Mutating a nanobody against a Treponema transposase

The target is an IS3/IS911 family transposase protein from Treponema: MGRKRKDFSDKFKLEVAKEALKKRAKEAEVAAKYSIAPSTLSEWMEQFLEGKLETDEQKALREENERLRAKQDEMLASLGKKQLEVDLLKKKLHLD

The starting nanobody, numbered sequentially along its chain, is: EVQLVESGGGLVQAGGSLRLSCVASGIIFDDHFLAWYRQPPGNERDWVATIVGDDTYYADSVKGRFTVSRDNAKNTLYLQMNSLEPEDTATYYCWDYDNQIWGQGTLVTVSS

Co-folded model of the target and the binder:
């Protein structure tokens, strides 16, 4: 048995932790289902609850959403500035 | 579209109580993982409590003092905070894991 056989992916940890947290069934039943030590499953559940367990895909999506929100805020500020410029031009040209 | 709006924060004396609400629009909570986090001034965001289905989970620092709950008919997540202490001072955020969205937060200040 190679050492990497015990290297669980973040996606697997996340899905198993979610299953254990969702059901009224005790976490020991989930640990037995996946042949995982109960202390290991408890650690994954704690990591999930604390927000310390996410996939690379989830991290990338969260970061992209933050970028998109920042861009939207910049666009709204720019529109506000342009609207002010239009209002000032209308007043200067006596257009209302 | 999808929004979470927290309310109920404010200034309270140590030993007091507050109830926070988080109302969702554009989604139905159903069996989502719903959580409260808090960010103390100048510090990192910390997990407070999670509810999924009928199960609730709490950080050790709030166990026995805070209660998370939800009302599906009102599409609202709650946090009842009792026996408040100055170290509970923070901005409290609602989190829907399944949709990966945060609310804007509500400030709780606990005076000594």
């Amino acid at each position: 048995m190679g050492r990497k056989r015990k290297d669980f992916s973040d996606k697997f940890k996340l899905e198993v932790a979610k299953e254990a947290l969702k059901k009224r069934a005790k976490e020991a039943e989930v640990a037995a289902k996946y042949s995982i030590a109960p202390s290991t499953l408890s650690e994954w559940m704690e990591q999930f609850l604390e927000g310390k367990l996410e996939t690379d895909e989830q991290k990338a999506l969260r970061e992209e959403n933050e970028r998109l929100r920042a861009k939207q805020d910049e666009m709204l500020a720019s529109l506000g500035k342009k609207q002010l410029e239009v209002d000032l031009l209308k007043k200067k040209l006596h257009l209302d | 579209e999808v929004q979470l709006v927290e309310s109920g924060g404010g200034l309270v004396q140590a030993g007091g109580s507050l109830r926070l609400s988080c109302v969702a629009s554009g989604i139905i909570f159903d069996d989502h993982f719903l959580a409260w986090y808090r960010q103390p001034p100048g510090n990192e965001r910390d997990w407070v409590a999670t509810i999924v289905g009928d199960d609730t989970y709490y950080a050790d620092s709030v166990k026995g003092r805070f209660t998370v709950s939800r009302d599906n008919a009102k599409n609202t997540l709650y946090l009842q905070m009792n026996s408040l202490e100055p170290e509970d001072t923070a901005t409290y955020y609602c989190w829907d894991y399944d949709n990966q969205i945060w609310g804007q937060g509500t400030l709780v200040t606990v005076s000594s």

All structures and binding outcomes here are computed predictions, and none has been measured.

Round 1 makes Asp31Glu in the nanobody's CDR1 and Asp54Val in CDR2. Asp31 forms a salt bridge with target Lys22, while Asp54 has no lasting contact. The pair is predicted to be neutral, so the starting design remains the running best. Neither new residue holds on to the target, which suggests that the salt bridge is dispensable.

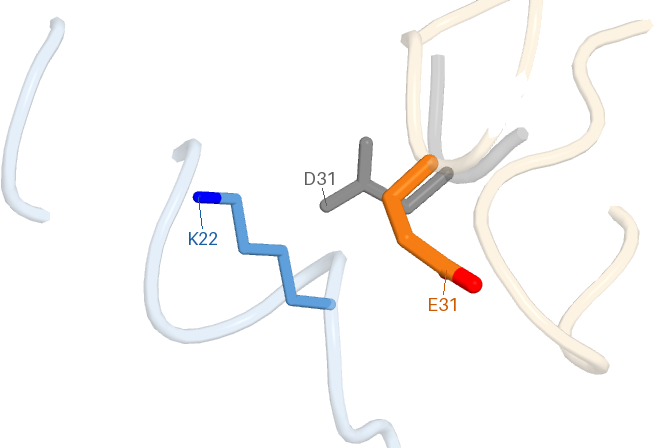
Asp31Glu beside target Lys22, with the old side chain in gray, the new one in orange and the target in blue. Throughout, dashed lines are the polar contacts of just the one model drawn; the description keeps to bonds found in a majority of the models.

Round 2 combines Asp55Gln in CDR2 with Gln100Met in CDR3. Asp55 only grazes target residues Leu21 to Arg24, and Gln100 brushes target Gln58. Computed binding goes up, and both mutations enter the running best. Gln55 rests against target Lys22, although Asp31 loses its salt bridge there. Met100 lies along target Gln58, Leu61 and Arg62, with a backbone hydrogen bond to Asn65. Methionine plausibly suits the hydrocarbon portions of those side chains, but either mutation could be responsible.

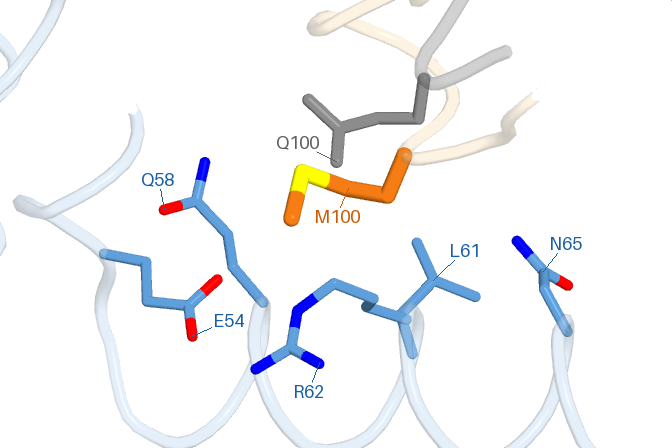
Gln100Met with target Gln58, Leu61, Arg62 and Asn65.

Round 3 tries Tyr57Trp in CDR2 and Trp95Tyr in CDR3. Tyr57 hydrogen-bonds to the backbone of target Leu21 and sits against Leu21, Arg24 and Leu49, while Trp95 touches target Arg62. The change is predicted to be deleterious and is dropped. Trp57 keeps the tyrosine's contacts and adds target Met45, but Tyr95 loses its hold. Met100 also leaves target Leu61, and the binder's Trp102 loses a backbone hydrogen bond to target Arg69. The cost may therefore lie around CDR3.

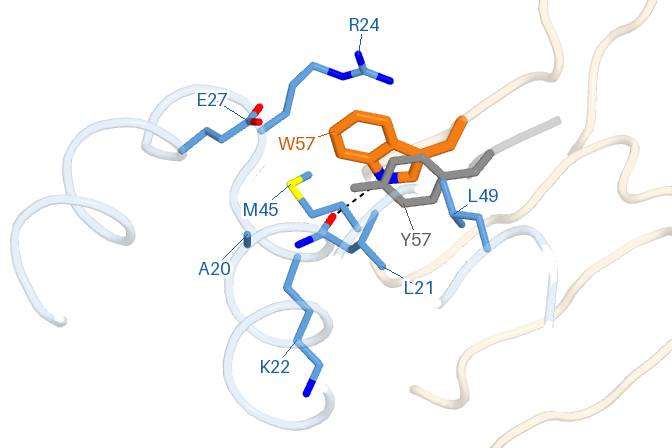
Tyr57Trp with target Leu21, Arg24, Met45 and Leu49.

Round 4 pairs Thr56Ala with Tyr57Arg in CDR2. Thr56 has no regular partner, and Tyr57 lies against target Leu21, Arg24 and Leu49. Computed binding goes down sharply, leaving the running best unchanged. Ala56 makes no lasting contact. Arg57 keeps target Leu49 and forms a salt bridge with Glu46, but gives up Leu21 and Arg24. The nanobody shifts, and its framework residue Tyr37 loses backbone hydrogen bonds to target Leu49 and Gly51. A salt bridge seems a poor substitute for the ring's fit.

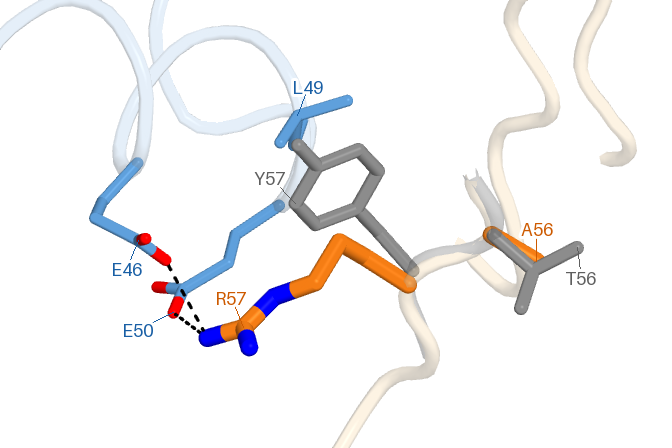
Tyr57Arg and Thr56Ala near target Glu46, Leu49 and Glu50, with the old binder laid onto the new pose.

Round 5 makes Tyr97Phe and Ile101Ser in CDR3. Tyr97 leans on target Lys18 and Phe48 and hydrogen-bonds to Gln58, while Ile101 skims target Asn65. The mutations are predicted to be harmless but bring no gain, and they are not kept. Phe97 contacts target Leu14, Lys18, Phe48 and Gln58, and Ser101 has no partner. The tyrosine's hydrogen bond appears replaceable by nonpolar contact.

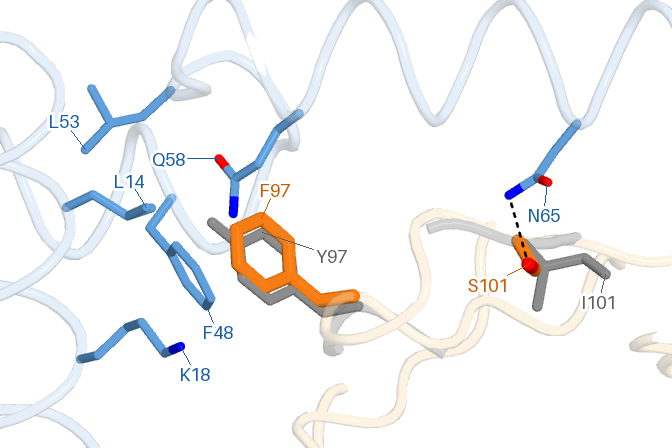
Tyr97Phe and Ile101Ser with target Leu14, Lys18, Phe48, Gln58 and Asn65.

Round 6 tests Gln55Asn and Met100Tyr. Gln55 touches target Lys22, and Met100 covers target Gln58, Leu61 and Arg62. Computed binding stays about level, so the running best stands. Asn55 hydrogen-bonds to the backbone of target Leu21 and Lys22 and meets Arg24. Tyr100 covers the same residues as methionine, trading the bond to target Asn65 for one to Glu54. The binder's Trp102 gains contact with target Asn65 and Arg69. The site evidently has room for a ring, though added contacts do not guarantee a gain.

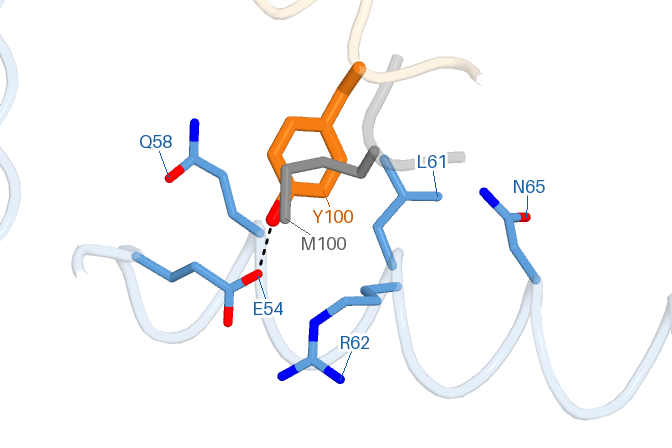
Met100Tyr with target Glu54, Gln58, Leu61, Arg62 and Asn65.

Round 7 changes the same positions with Gln55Ala and Met100Asn, replacing the side chains on target Lys22 and on Gln58, Leu61 and Arg62. This combination is predicted to be harmful and is discarded. Ala55 touches target Arg24, Asn100 makes no lasting contact, and Trp102 loses its backbone bond to target Arg69. Asparagine is probably too short and polar to cover the helix as methionine does.

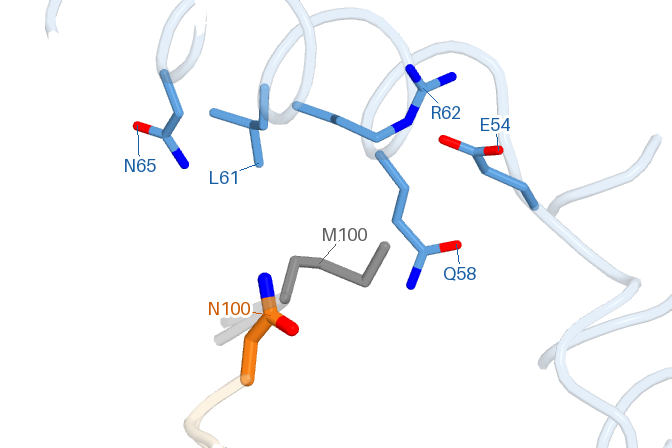
Met100Asn with target Gln58, Leu61, Arg62 and Asn65.

Round 8 introduces Phe33Glu in CDR1 and Gln55Asp in CDR2. Phe33 nestles among target Lys18, Leu21, Lys22 and Phe48, and Gln55 also touches Lys22. Computed binding goes down, and neither mutation is kept. Glu33 forms salt bridges with both target lysines and still meets Phe48, but loses Leu21. Asp55 pairs with target Arg24, while Tyr97 lets go of target Lys18 and its bond to Gln58. Pairing charges on an exposed surface means displacing water, and here it likely fails to repay the loss of the ring.

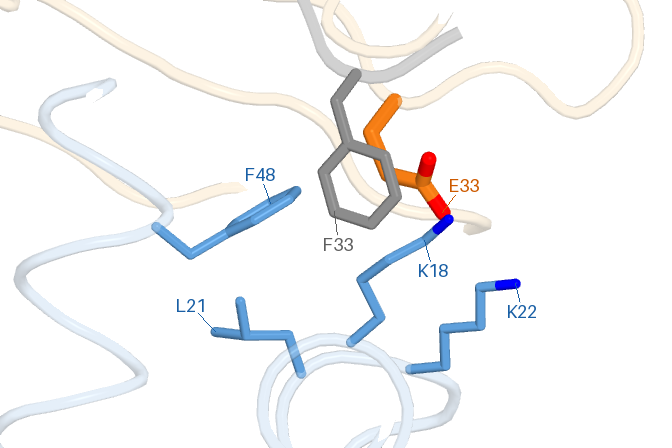
Phe33Glu with target Lys18, Leu21, Lys22 and Phe48.

Round 9 makes Asp31Trp and Tyr97Met. Asp31 now has no regular partner, while Tyr97 contacts target Lys18, Phe48 and Gln58. The pair is predicted to be beneficial and joins the running best. Trp31 only grazes target Lys22, and Met97 lightly touches target Phe48 and Gln58, so their own contacts explain little. Elsewhere, the binder's Asp98 gains a salt bridge with target Lys18, and Trp102 settles against target Asn65 and Glu66. The benefit may come from these neighbors finding better positions.

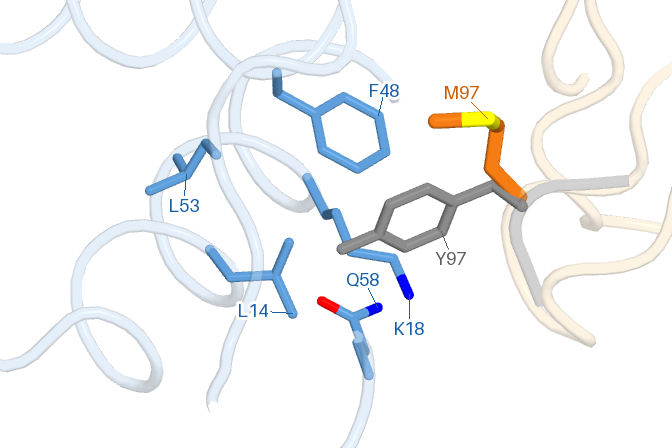
Tyr97Met with target Lys18, Phe48 and Gln58.

Round 10 combines Phe33Ser with Val52Ile in CDR2. Phe33 occupies the patch formed by target Lys18, Leu21, Lys22 and Phe48, and Val52 touches Lys22. The prediction is that the change is deleterious, and the running best stays. Ser33 merely brushes target Lys18, while Ile52 spreads over the whole vacated patch. Trp102 loses target Asn65. Reaching the same residues from another position apparently does not replace the phenylalanine.

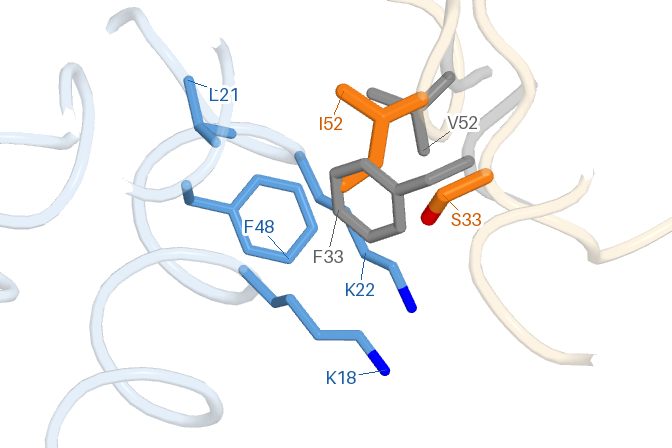
Val52Ile and Phe33Ser with target Lys18, Leu21, Lys22 and Phe48.

Round 11 makes Phe33Arg and Tyr57Ala. Both old rings touch target Leu21, with Phe33 also reaching Lys18, Lys22 and Phe48, and Tyr57 reaching Arg24 and Leu49. Computed binding goes down steeply, and the pair is rejected. Arg33 keeps target Phe48 and hydrogen-bonds to the backbone of Phe48 and Leu53, while Ala57 retains only target Leu49. Framework Tyr37 again loses its backbone bonds. Removing both rings probably unseats the nanobody, and arginine is a poor electrostatic match for the target's lysines.

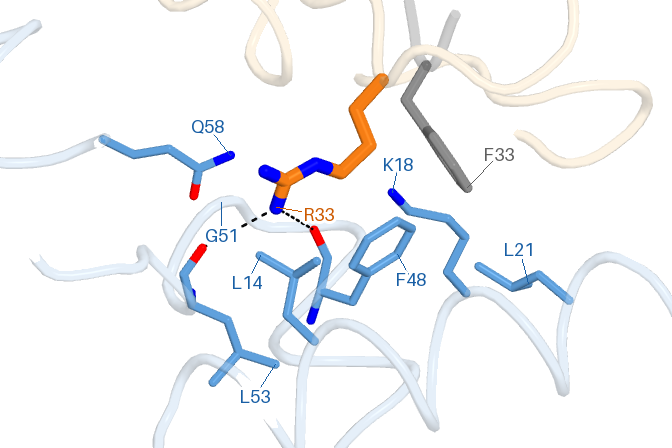
Phe33Arg with target Lys18, Leu21, Phe48 and Leu53.

Round 12 tries Thr56Gln and Met100Arg. In the running best, Thr56 makes a backbone hydrogen bond to target Arg24, and Met100 lies along target Gln58, Leu61 and Arg62. The mutations are predicted to be harmful and are set aside. Gln56 loses the bond, and Arg100 only skims target Gln58. Trp95 comes off target Arg62, and Trp102 off Asn65 and Glu66. A positive charge near target Arg62 may be loosening this side of the interface.

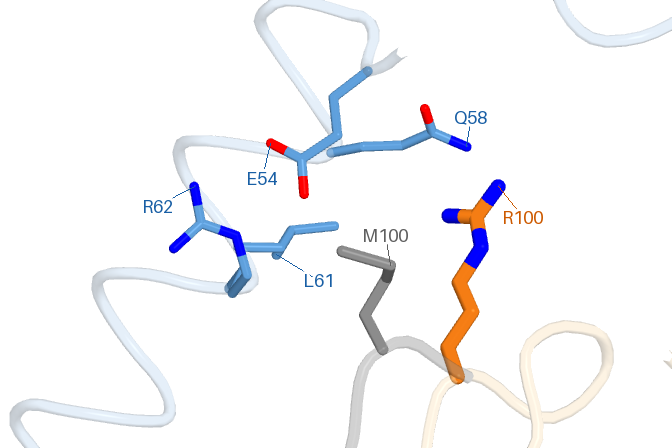
Met100Arg with target Glu54, Gln58, Leu61 and Arg62.

Round 13 pairs Thr56Glu with Asp98Asn in CDR3. Thr56 has its backbone bond to target Arg24, and Asp98 its salt bridge with target Lys18. Computed binding goes down by a wide margin, so neither is carried forward. Glu56 makes only glancing contact with target Arg24, Asn98 has no partner, and Trp102 loses contact with target Asn65 and Arg69. Asparagine has nearly the shape of aspartate without the charge, so the lost salt bridge is a likely cause, though Glu56 may contribute.

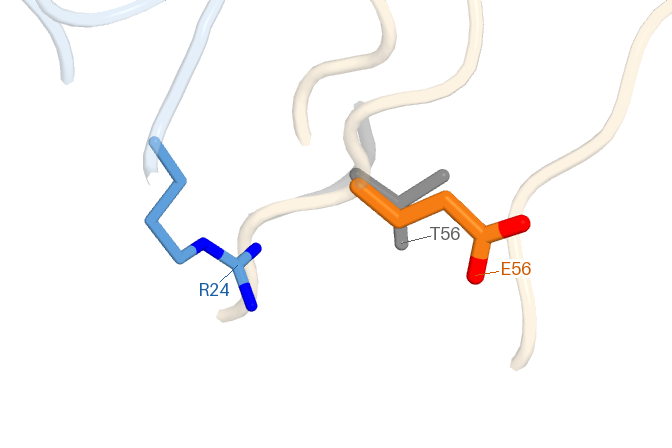
Thr56Glu beside target Arg24.

Round 14 makes Tyr57Leu and Ile101Ala. Tyr57 sits against target Leu21, Arg24 and Leu49 and bonds to the Leu21 backbone, whereas Ile101 just brushes target Asn65. The pair is predicted to be strongly deleterious and is dropped. The nanobody has no reliable modelled placement, so new contacts cannot be read. Since position 101 accepted serine in round 5, suspicion falls on leucine, which lacks both the ring and the hydroxyl.

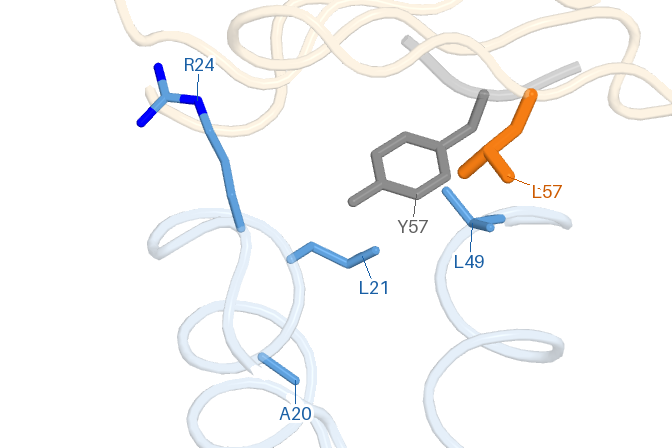
Tyr57Leu with target Leu21, Arg24 and Leu49.

Round 15 tests Asn99Tyr and Met100Tyr in CDR3. Asn99 lightly touches target Leu61 and Asn65, and Met100 rests on target Gln58, Leu61 and Arg62. The change is predicted to be helpful, and both tyrosines enter the running best. Tyr99 has no lasting contact, but Tyr100 hydrogen-bonds to target Glu54 and lies over Glu54, Gln58 and Arg62. Framework Tyr37 gains contact with target Gly51. Met100Tyr was part of a neutral pair in round 6, so the gain may depend on Tyr99 or the other differences between those designs.

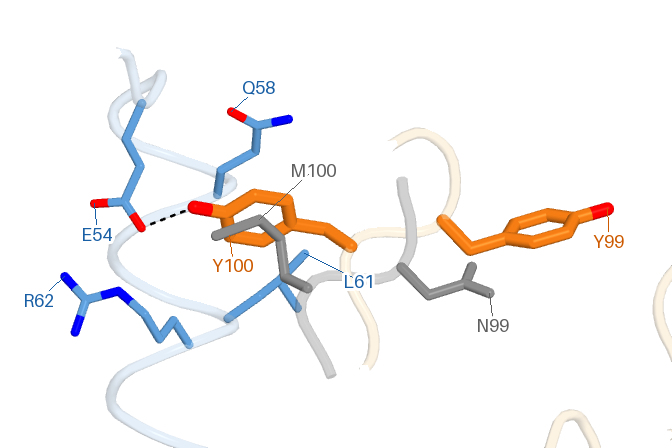
Met100Tyr and Asn99Tyr with target Glu54, Gln58, Leu61 and Arg62.

Round 16 combines Phe33Ile with Tyr100Lys. Phe33 contacts target Lys18, Leu21, Lys22 and Phe48, while Tyr100 contacts target Glu54, Gln58 and Arg62. Computed binding goes down drastically, and the running best is retained. The predicted complex is too uncertain to show new contacts. Losing rings on separate parts of the target probably removes too much support, but their shares cannot be separated.

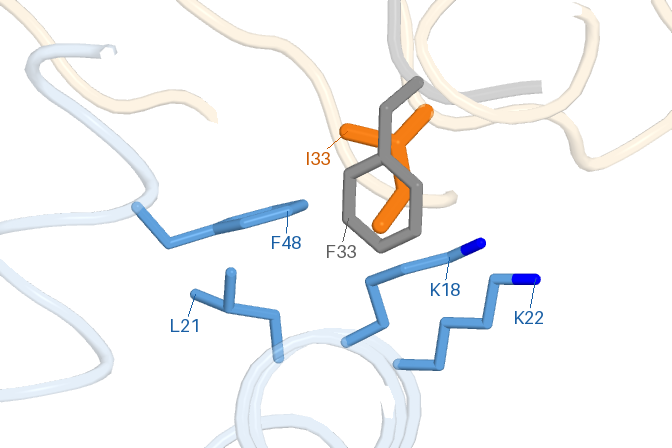
Phe33Ile with target Lys18, Leu21, Lys22 and Phe48.

Round 17 makes Trp31Glu and Tyr100Arg. Trp31 grazes target Lys22, and Tyr100 spans target Glu54, Gln58 and Arg62. The pair is predicted to be very harmful and is not kept. Glu31 finds no partner, and Arg100 holds only target Gln58. Trp102 loses target Arg62 and Asn65, and Tyr37 loses its close fit against target Gly51. Glutamate at 31 was tolerated in round 1, so arginine is the likelier cause, as in round 12, although losing Trp31 may also matter.

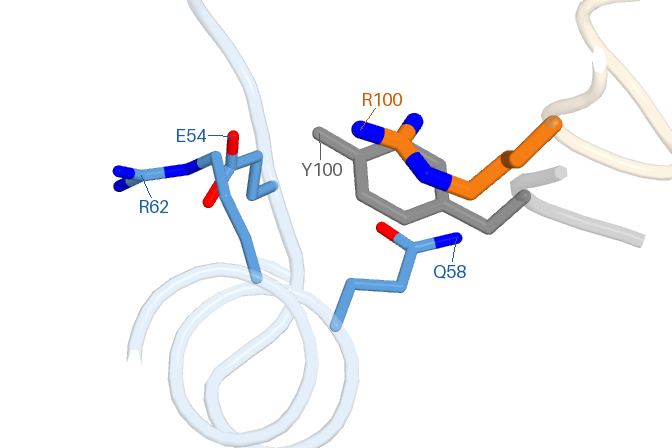
Tyr100Arg with target Glu54, Gln58 and Arg62.

The best design overall comes from round 15 and carries Asp31Trp, Asp55Gln, Tyr97Met, Asn99Tyr and Met100Tyr, the last at a position that began as glutamine. Its modelled interface is confident, and its predicted binding is far better than that of the starting nanobody.

Its sequence is: EVQLVESGGGLVQAGGSLRLSCVASGIIFDWHFLAWYRQPPGNERDWVATIVGDQTYYADSVKGRFTVSRDNAKNTLYLQMNSLEPEDTATYYCWDMDYYIWGQGTLVTVSS

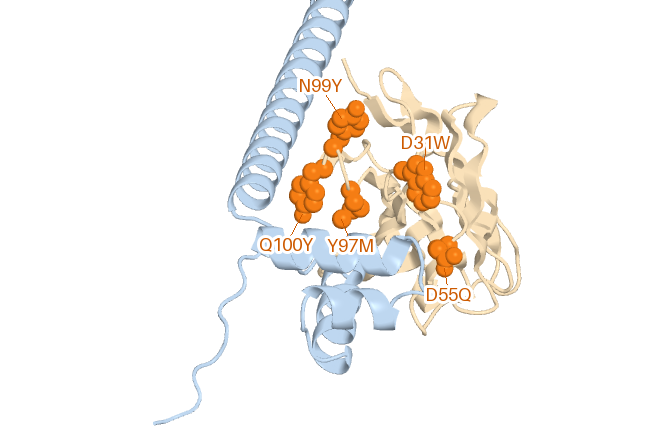
The final complex, with the target in pale blue, the binder in pale orange and side chains that differ from the start as orange spheres.

For this target, the predictions favor keeping the binder's Phe33 on target Lys18, Leu21, Lys22 and Phe48, and its Tyr57 against target Leu21, Arg24 and Leu49, with a hydrogen bond to the Leu21 backbone. Every design that replaced either ring fared worse, though always with a second mutation present. The nanobody's framework also carries the interface: Tyr37, Arg45 and Trp47 hydrogen-bond to the target backbone at Leu49 and Gly51, and Trp102 lies along the target helix from Arg62 to Arg69.

In CDR3, the predictions favor a large uncharged side chain at position 100, methionine or tyrosine, over target Gln58 and Arg62. They also favor a hydrophobic residue at 97 near target Phe48 and a negative charge at 98 for target Lys18. Trp31, Gln55 and Tyr99 arrived in successful pairs, but their individual worth is unknown. The changes to avoid are positive or short polar side chains at 100, neutralizing Asp98, and trading the rings at 33 and 57 for smaller or charged residues, even when new salt bridges form.